# Designing a minibinder against Vank1

The target is Vank1, from Hyposoter didymator ichnovirus.

Target sequence: MDDRNKYFRLMQDCALKHLFHGDEESEDTILHELARIGAFKEILRLAETSPGGFKDIVRTQNAQGELCTHLAAKVHSGRHAENLMKVLEEIGVDLNWQDGCAGNTVLHTTVCFQNYKLAAWLCRQPNVNVNARNYAGLTAYQMACKNGDKRLQEIFRKAGADCEKPDTSSEESDG

Starting binder sequence: QLPLRLRSLAELQAQFGGSGADDVVVAFQAMINVLYRIFMDPDDDDDDNRSDREKLFNKFVKKLEKAAMEAMEEIEKEQ

Modelled complex:
């Protein structure tokens, strides 16, 4: 046991607390803030300089229950959002992780913000579960149905998603 | 340049002498240098994000200053 570094370690612990726990209201971590501004070079540098403590921050939710991926998909679109997802995955993010509020994966988030290019790109990723269900039991396809977004429905259908419509049943002729 | 951070470092050293305080100051400076390298790399020429990066850098420097003061207070309690 080496107590000579006691105060250095104390400062490190205090610093990790303040850096990796967000502001009082937003609870955004340094990773949330970097994702919000789209600073993917800085995200990579952060991961390179803090490998031991970094495992916790990639799974940390802000006050809205968002992981860094959900925030990135909310704020950015197109090729920039795709590049951010690649960087976040490289640093250890699982694109199937669910937010804390609705159980949404990042694919569900693309439906909420009509991020068509990102949705299509996510559907081409082999490790993305296109049929993941949020806490309401809905797939991203089913959310697109509820929103009346036929463009997203087609994107998910082409990707091989289950095309079970959400339970709005009990109509239609019986044919 | 880090003139505000250097002033904060000097203020901490003047306020909290002793070997424990020195260790906190050394750790603080090392962490500031890491943040500077992350946010303010001089090889970056992406001016679109520079203002946002500076705001975030300053925000997290202030968080580190609070962490240093918290660590100093813990050292004082042990004495």
């Amino acid at each position: 046991m080496d107590d000579r570094n006691k105060y250095f370690r104390l400062m490190q612990d205090c610093a990790l607390k303040h850096l990796f726990h967000g502001d009082e209201e937003s609870e955004d971590t340094i990773l949330h803030e970097l994702a919000r501004i789209g600073a993917f070079k800085e995200i990579l540098r952060l991961a390179e300089t803090s490998p031991g403590g970094f495992k916790d921050i990639v799974r940390t939710q802000n006050a809205q229950g968002e992981l860094c991926t959900h925030l990135a998909a909310k704020v950015h679109s197109g090729r920039h959002a795709e590049n951010l997802m690649k960087v976040l995955e490289e640093i250890g993010v699982d694109l199937n992780w669910q937010d804390g509020c609705a159980g949404n994966t990042v694919l569900h988030t693309t439906v909420c913000f009509q991020n068509y290019k990102l949705a299509a790109w996510l559907c081409r990723q082999p490790n993305v579960n296109v049929n993941a269900r949020n806490y309401a039991g809905l797939t991203a396809y089913q959310m697109a149905c509820k929103n009346g977004d036929k463009r997203l429905q087609e994107i998910f259908r082409k990707a091989g998603a289950d095309c079970e419509k959400p339970d709005t049943s009990s109509e239609e002729s019986d044919g | 340049q880090l003139p505000l951070r250097l002033r904060s470092l000097a203020e901490l050293q003047a306020q909290f002498g002793g070997s424990g305080a020195d260790d906190v100051v050394v750790a603080f400076q090392a962490m500031i240098n890491v943040l500077y390298r992350i946010f303010m790399d001089p090889d970056d020429d992406d001016d679109d994000n520079r203002s946002d990066r500076e705001k975030l850098f300053n925000k997290f420097v202030k968080k580190l200053e609070k962490a240093a003061m918290e660590a100093m207070e813990e050292i004082e309690k042990e004495q």

Every structure and outcome here is a computer prediction, not a laboratory measurement.

## Round 1: Ala27Val and Lys63Trp

What happens when binder helix 2 takes a valine and helix 3 a tryptophan?

The pair is predicted to weaken binding and is dropped. Val27 touches target Phe8 and Met11, as alanine does. Trp63 lies against target Leu19, Gly22, Asp23 and Thr29, but gives up lysine's salt bridge to Asp23 and hydrogen bond to the His18 backbone. Either that polar loss or the added bulk at 27 could be responsible.

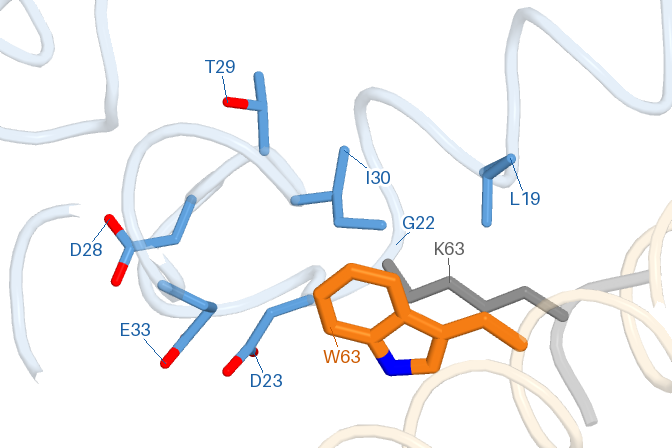
Lys63Trp near target Leu19, Gly22, Asp23 and Thr29, with the old side chain gray, the new one orange and target residues blue. In every panel, a dashed line is a polar contact in that particular model; the description keeps to bonds found in a majority of the models.

## Round 2: Val26Glu and Asp48Ala

How does the binder fare with an acid added to helix 2 and another removed from a loop?

It is predicted to bind more tightly and becomes the best design so far. Val26 only grazes target Phe8, whereas Glu26 rests against it and forms a salt bridge with target Arg4. Position 48 makes no lasting contact either way, so glutamate's reach is the likelier, though untested, explanation.

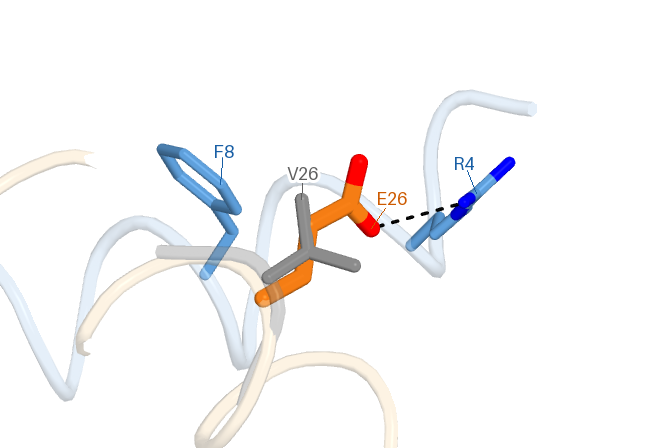
Val26Glu with target Arg4 and Phe8.

## Round 3: Asn49Thr, Phe60Leu and Ile75Met

What follows from one loop change and two hydrophobic swaps in helix 3?

Predicted binding is about the same, so none is kept. Thr49 settles against target Ile37. The smaller Leu60 holds target Leu19 and Ile30 but loses Glu33, and Met75 leaves target Tyr7. Gains and losses may cancel.

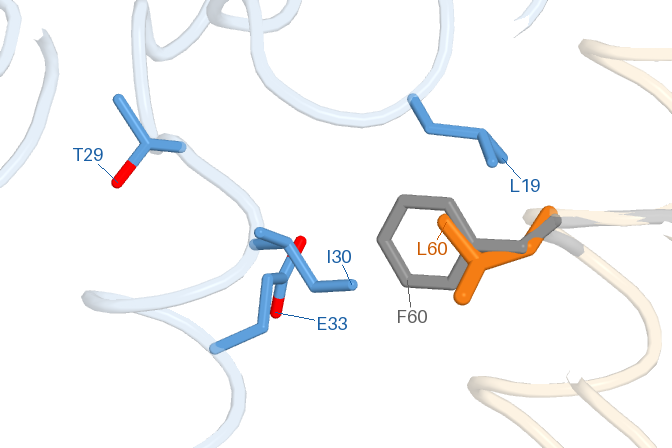
Phe60Leu with target Leu19, Ile30 and Glu33.

## Round 4: Ala30Phe and Asp47Pro

What do an aromatic ring in helix 2 and a loop proline do?

They leave predicted binding essentially unchanged and are set aside. Neither position touches the target consistently, before or after. Binder Arg37 gains a backbone hydrogen bond with target Arg45, without evident benefit.

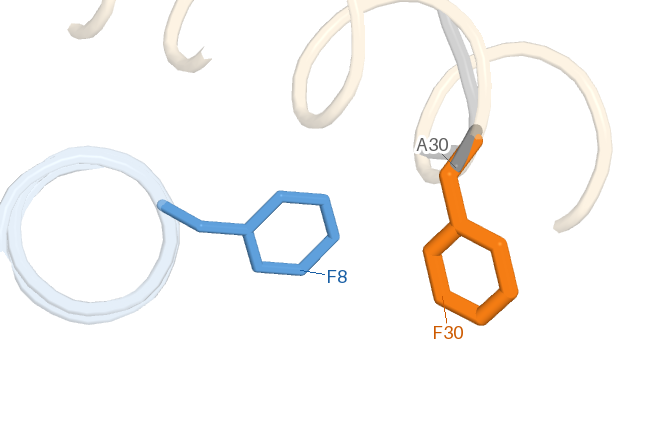
Ala30Phe near target Phe8.

## Round 5: Lys63Arg and Ala67Gly

How does helix 3 respond to a longer basic side chain and a glycine?

Predicted binding holds level, and neither change is retained. Lys63 currently just rests on target His18; arginine adds a salt bridge to target Asp23 and a hydrogen bond to the His21 backbone. Gly67 largely loses alanine's contact with target Met11, Cys14 and Ala15, perhaps offsetting that gain.

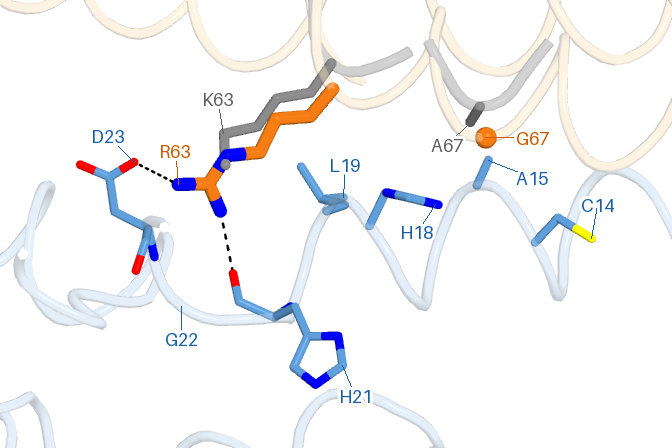
Lys63Arg and Ala67Gly with target Cys14, Ala15, His18, His21 and Asp23.

## Round 6: Phe39Leu and Glu76Ala

What comes of shortening a side chain in each of helices 2 and 3?

There is no clear shift in predicted binding, so both are discarded. Phe39 sits against target Ile30 and Leu34, while leucine merely brushes Leu34 and Glu42. Binder Leu56 picks up target Leu34, possibly compensating. Position 76 has no stable contact in either form.

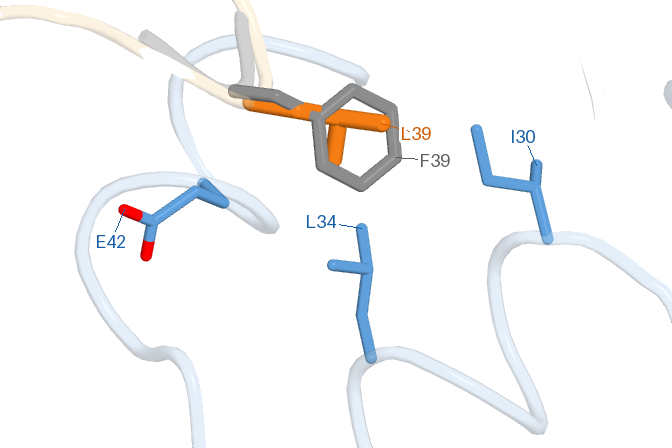
Phe39Leu with target Ile30, Leu34 and Glu42.

## Round 7: Ala27Leu, Phe28Glu and Phe60Asn

What if position 27 grows while two phenylalanines become polar?

This design is predicted to bind more weakly and is dropped. Leu27 still meets target Phe8 and Met11. Glu28 puts a charge beside Met11, and Asn60 puts an amide against target Leu19 and Ile30, although it hydrogen-bonds to Glu33. Polar groups probably suit these oily surfaces poorly, but bulk at 27 is also a suspect.

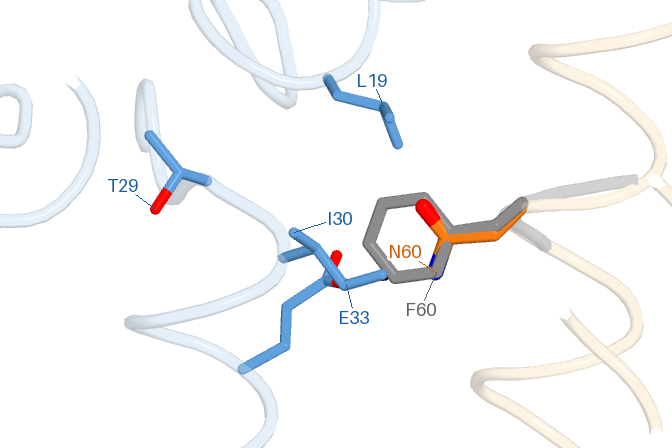
Phe60Asn with target Leu19, Ile30 and Glu33.

## Round 8: Ala27Gly, Ala30Phe and Asp47Pro

How do the round 4 changes behave alongside a glycine at 27?

The trio is predicted to strengthen binding and is carried forward. Gly27 scarcely touches target Phe8 and Met11, but Phe30 now lies against Phe8. Pro47 still makes no regular contact. Only the glycine distinguishes this design from round 4, so it makes the difference in this setting, perhaps by leaving room for the two rings to meet.

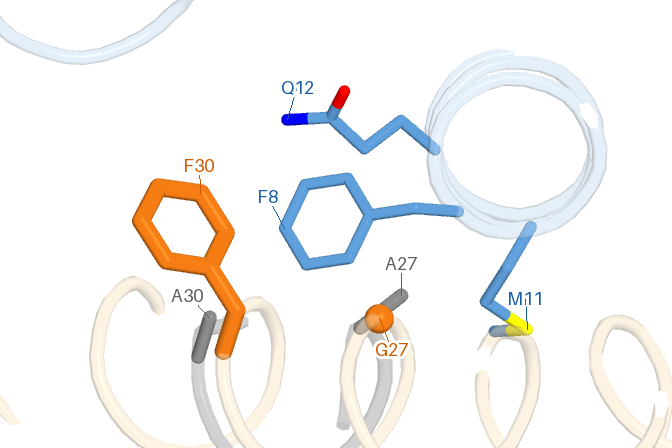
Ala27Gly and Ala30Phe with target Phe8, Met11 and Gln12.

## Round 9: Ile38Val and Ala71Tyr

What results from trimming helix 2 at position 38 and enlarging helix 3 at 71?

Binding is predicted to weaken, and both changes are rejected. Val38 keeps isoleucine's contacts with target Glu42, Arg45 and Leu46, and Tyr71 keeps alanine's with target Leu10 and Met11. However, binder Glu70 loses its salt bridge to target Lys17, and Ala67 leaves target Ala15. The tyrosine may be displacing its helix.

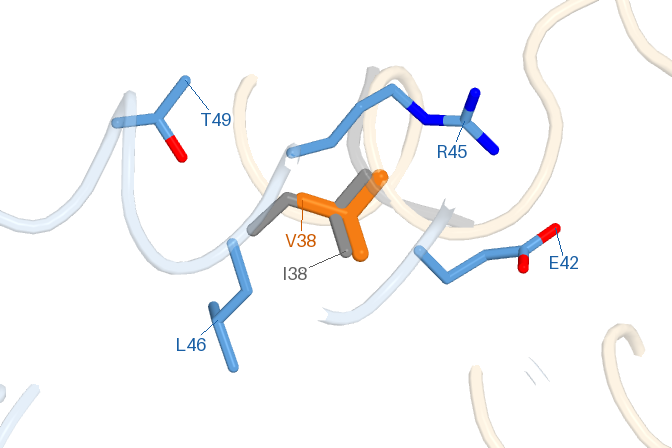
Ile38Val with target Glu42, Arg45 and Leu46.

## Round 10: Pro3Glu, Ser51Pro and Asp52Glu

What is the effect of changes near the binder's N-terminus and early in helix 3?

Predicted binding stays much the same, and none is adopted. Positions 3 and 51 do not engage the target, and Glu52 leans on target Ile37 just as aspartate does.

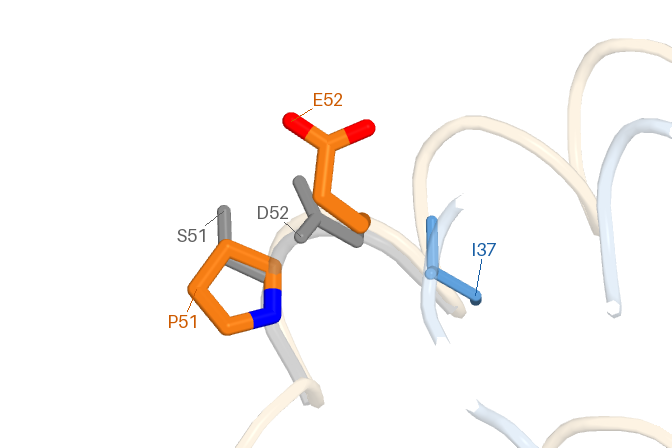
Asp52Glu and Ser51Pro with target Ile37.

## Round 11: Gly20Ser and Glu26Ser

How do two serines in helix 2 perform?

They make little difference to predicted binding and are not kept. Ser20 meets target Tyr7, which glycine only skims. Ser26 preserves contact with target Phe8. Glu26 has already lost its salt bridge to target Arg4 in the best design so far, which may explain why its charge seems dispensable.

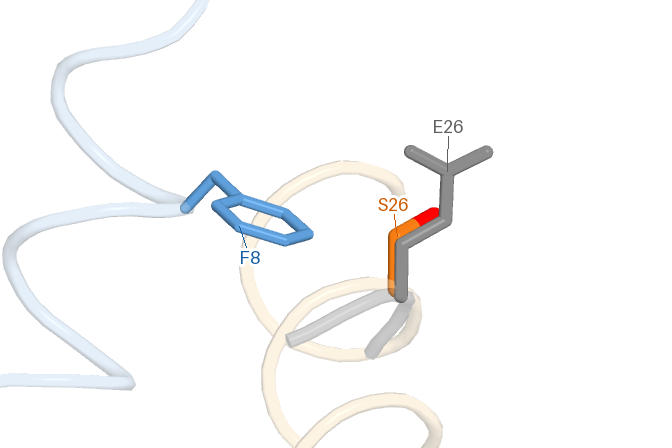
Glu26Ser with target Phe8.

## Round 12: Val24Phe, Asp41Glu and Ile75Pro

What happens with a ring in helix 2, a longer loop acid and a proline in helix 3?

The prediction is for similar binding, so the set is left behind. Phe24 keeps target Met11, but both it and Pro75 lose target Tyr7. Glu41 gives up aspartate's salt bridge to target Arg45. The contacts do not explain why these losses are tolerated.

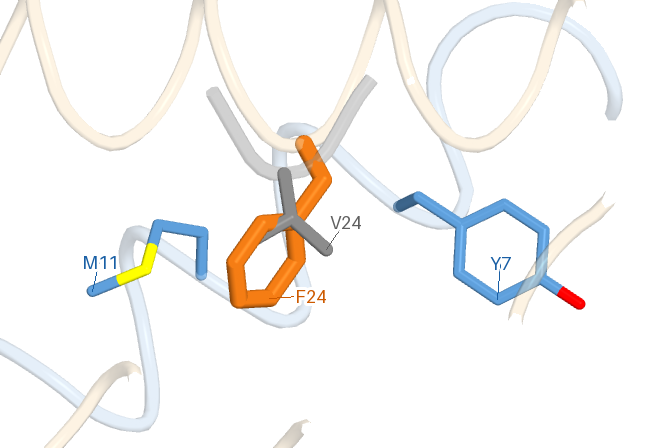
Val24Phe with target Tyr7 and Met11.

## Round 13: Met31Ser and Ala68Leu

What if helix 2 sheds bulk while helix 3 gains it?

The result is predicted to bind more tightly and becomes the best design so far. Ser31 nearly loses methionine's contact with target Ala15, while Leu68 offers target Met11 more hydrophobic surface than alanine does. The two may fit together better, but no new contact appears and neither is tested alone.

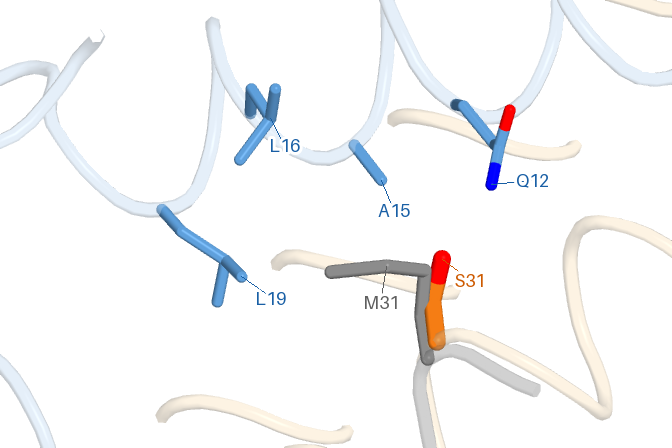
Met31Ser near target Gln12, Ala15 and Leu19.

## Round 14: Lys66His and Glu74Tyr

What does exchanging two charged residues for rings do in helix 3?

Predicted binding hardly moves, and neither is kept. His66, like lysine, only brushes target His18, and Tyr74 rests on target Leu10 as glutamate does.

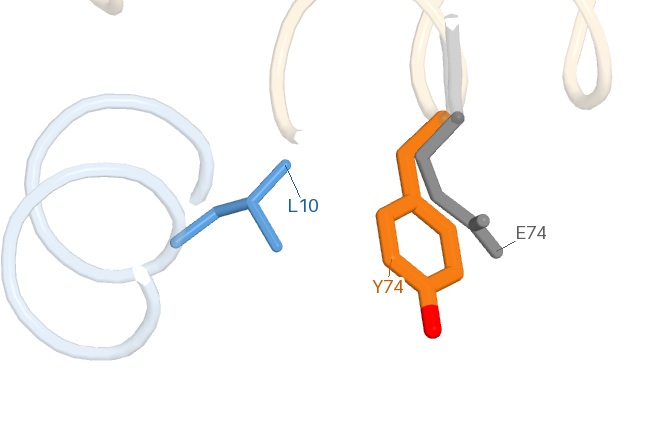
Glu74Tyr with target Leu10.

## Round 15: Ala67Met and Ala71Tyr

How does helix 3 fare when two alanines grow?

The pair is predicted to weaken binding and is discarded. Met67 adds target Met11 and Ala15 to alanine's Cys14 and His18, but Tyr71 loses target Leu10. Binder Glu70 lets go of target Cys14, Lys17 and His18. Both designs containing Tyr71 break the Lys17 salt bridge, suggesting crowding, though tyrosine is never tried alone.

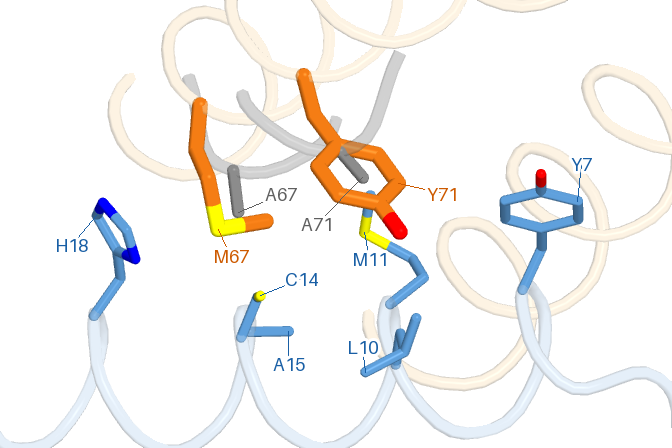
Ala67Met and Ala71Tyr with target Leu10, Met11, Cys14, Ala15 and His18.

## Round 16: Lys66Pro and Ile75Met

What do a proline and a methionine bring to helix 3?

Together they are predicted to strengthen binding, and both are kept. Pro66 sits against target His18, which lysine only grazes. Met75 maintains isoleucine's contact with target Tyr7, and binder Leu35 regains target Leu19. Proline often bends helices and might reposition this one, but its contribution cannot be separated from methionine's.

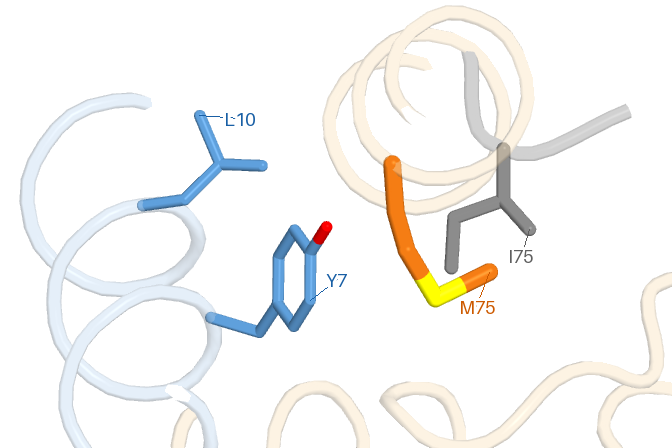
Ile75Met with target Tyr7 and Leu10.

## What Vank1 wants from a binder

The round 16 design is the best overall and is predicted to bind far more tightly than the start, with a confidently modelled interface. It carries Val26Glu, Ala27Gly, Ala30Phe, Met31Ser, Asp47Pro, Asp48Ala, Lys66Pro, Ala68Leu and Ile75Met.

Final binder sequence: QLPLRLRSLAELQAQFGGSGADDVVEGFQFSINVLYRIFMDPDDDDPANRSDREKLFNKFVKKLEPALMEAMEEMEKEQ

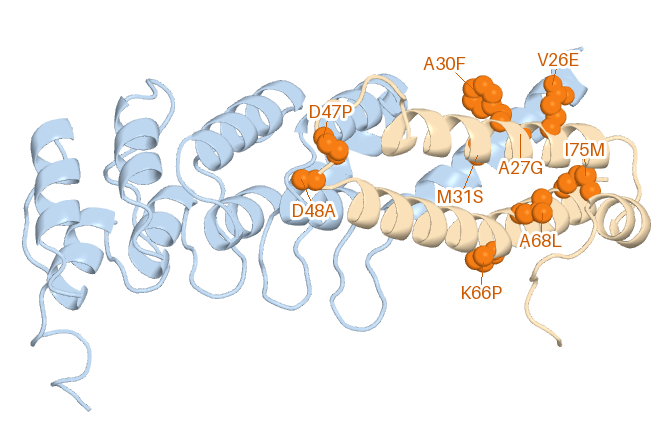
The final complex, with the target pale blue, the binder pale orange and side chains that differ from the start as orange spheres.

The predictions favor hydrophobic cover along the target's exposed helices. Binder Val24, Phe28 and Leu68 surround target Met11, Phe30 meets Phe8, and Met75 meets Tyr7. Binder Leu35, Phe60 and Leu64 cover target Leu19, while Ile38, Phe39 and Leu56 extend over target Leu46, Leu34 and Ile37.

The favored design also pairs opposite charges. Binder Lys59 and Lys63 face target Asp23, Arg53 faces Glu42, and binder Asp41, Glu70 and Glu78 face target Arg45, Lys17 and Lys6, respectively.

Small side chains are favored at binder positions 27, 67 and 71, and perhaps at 31 when 68 is leucine. The predictions argue against bulk at 27 or 71, tryptophan at 63, and polar residues at 28 and 60, although each of these is tested only alongside other changes.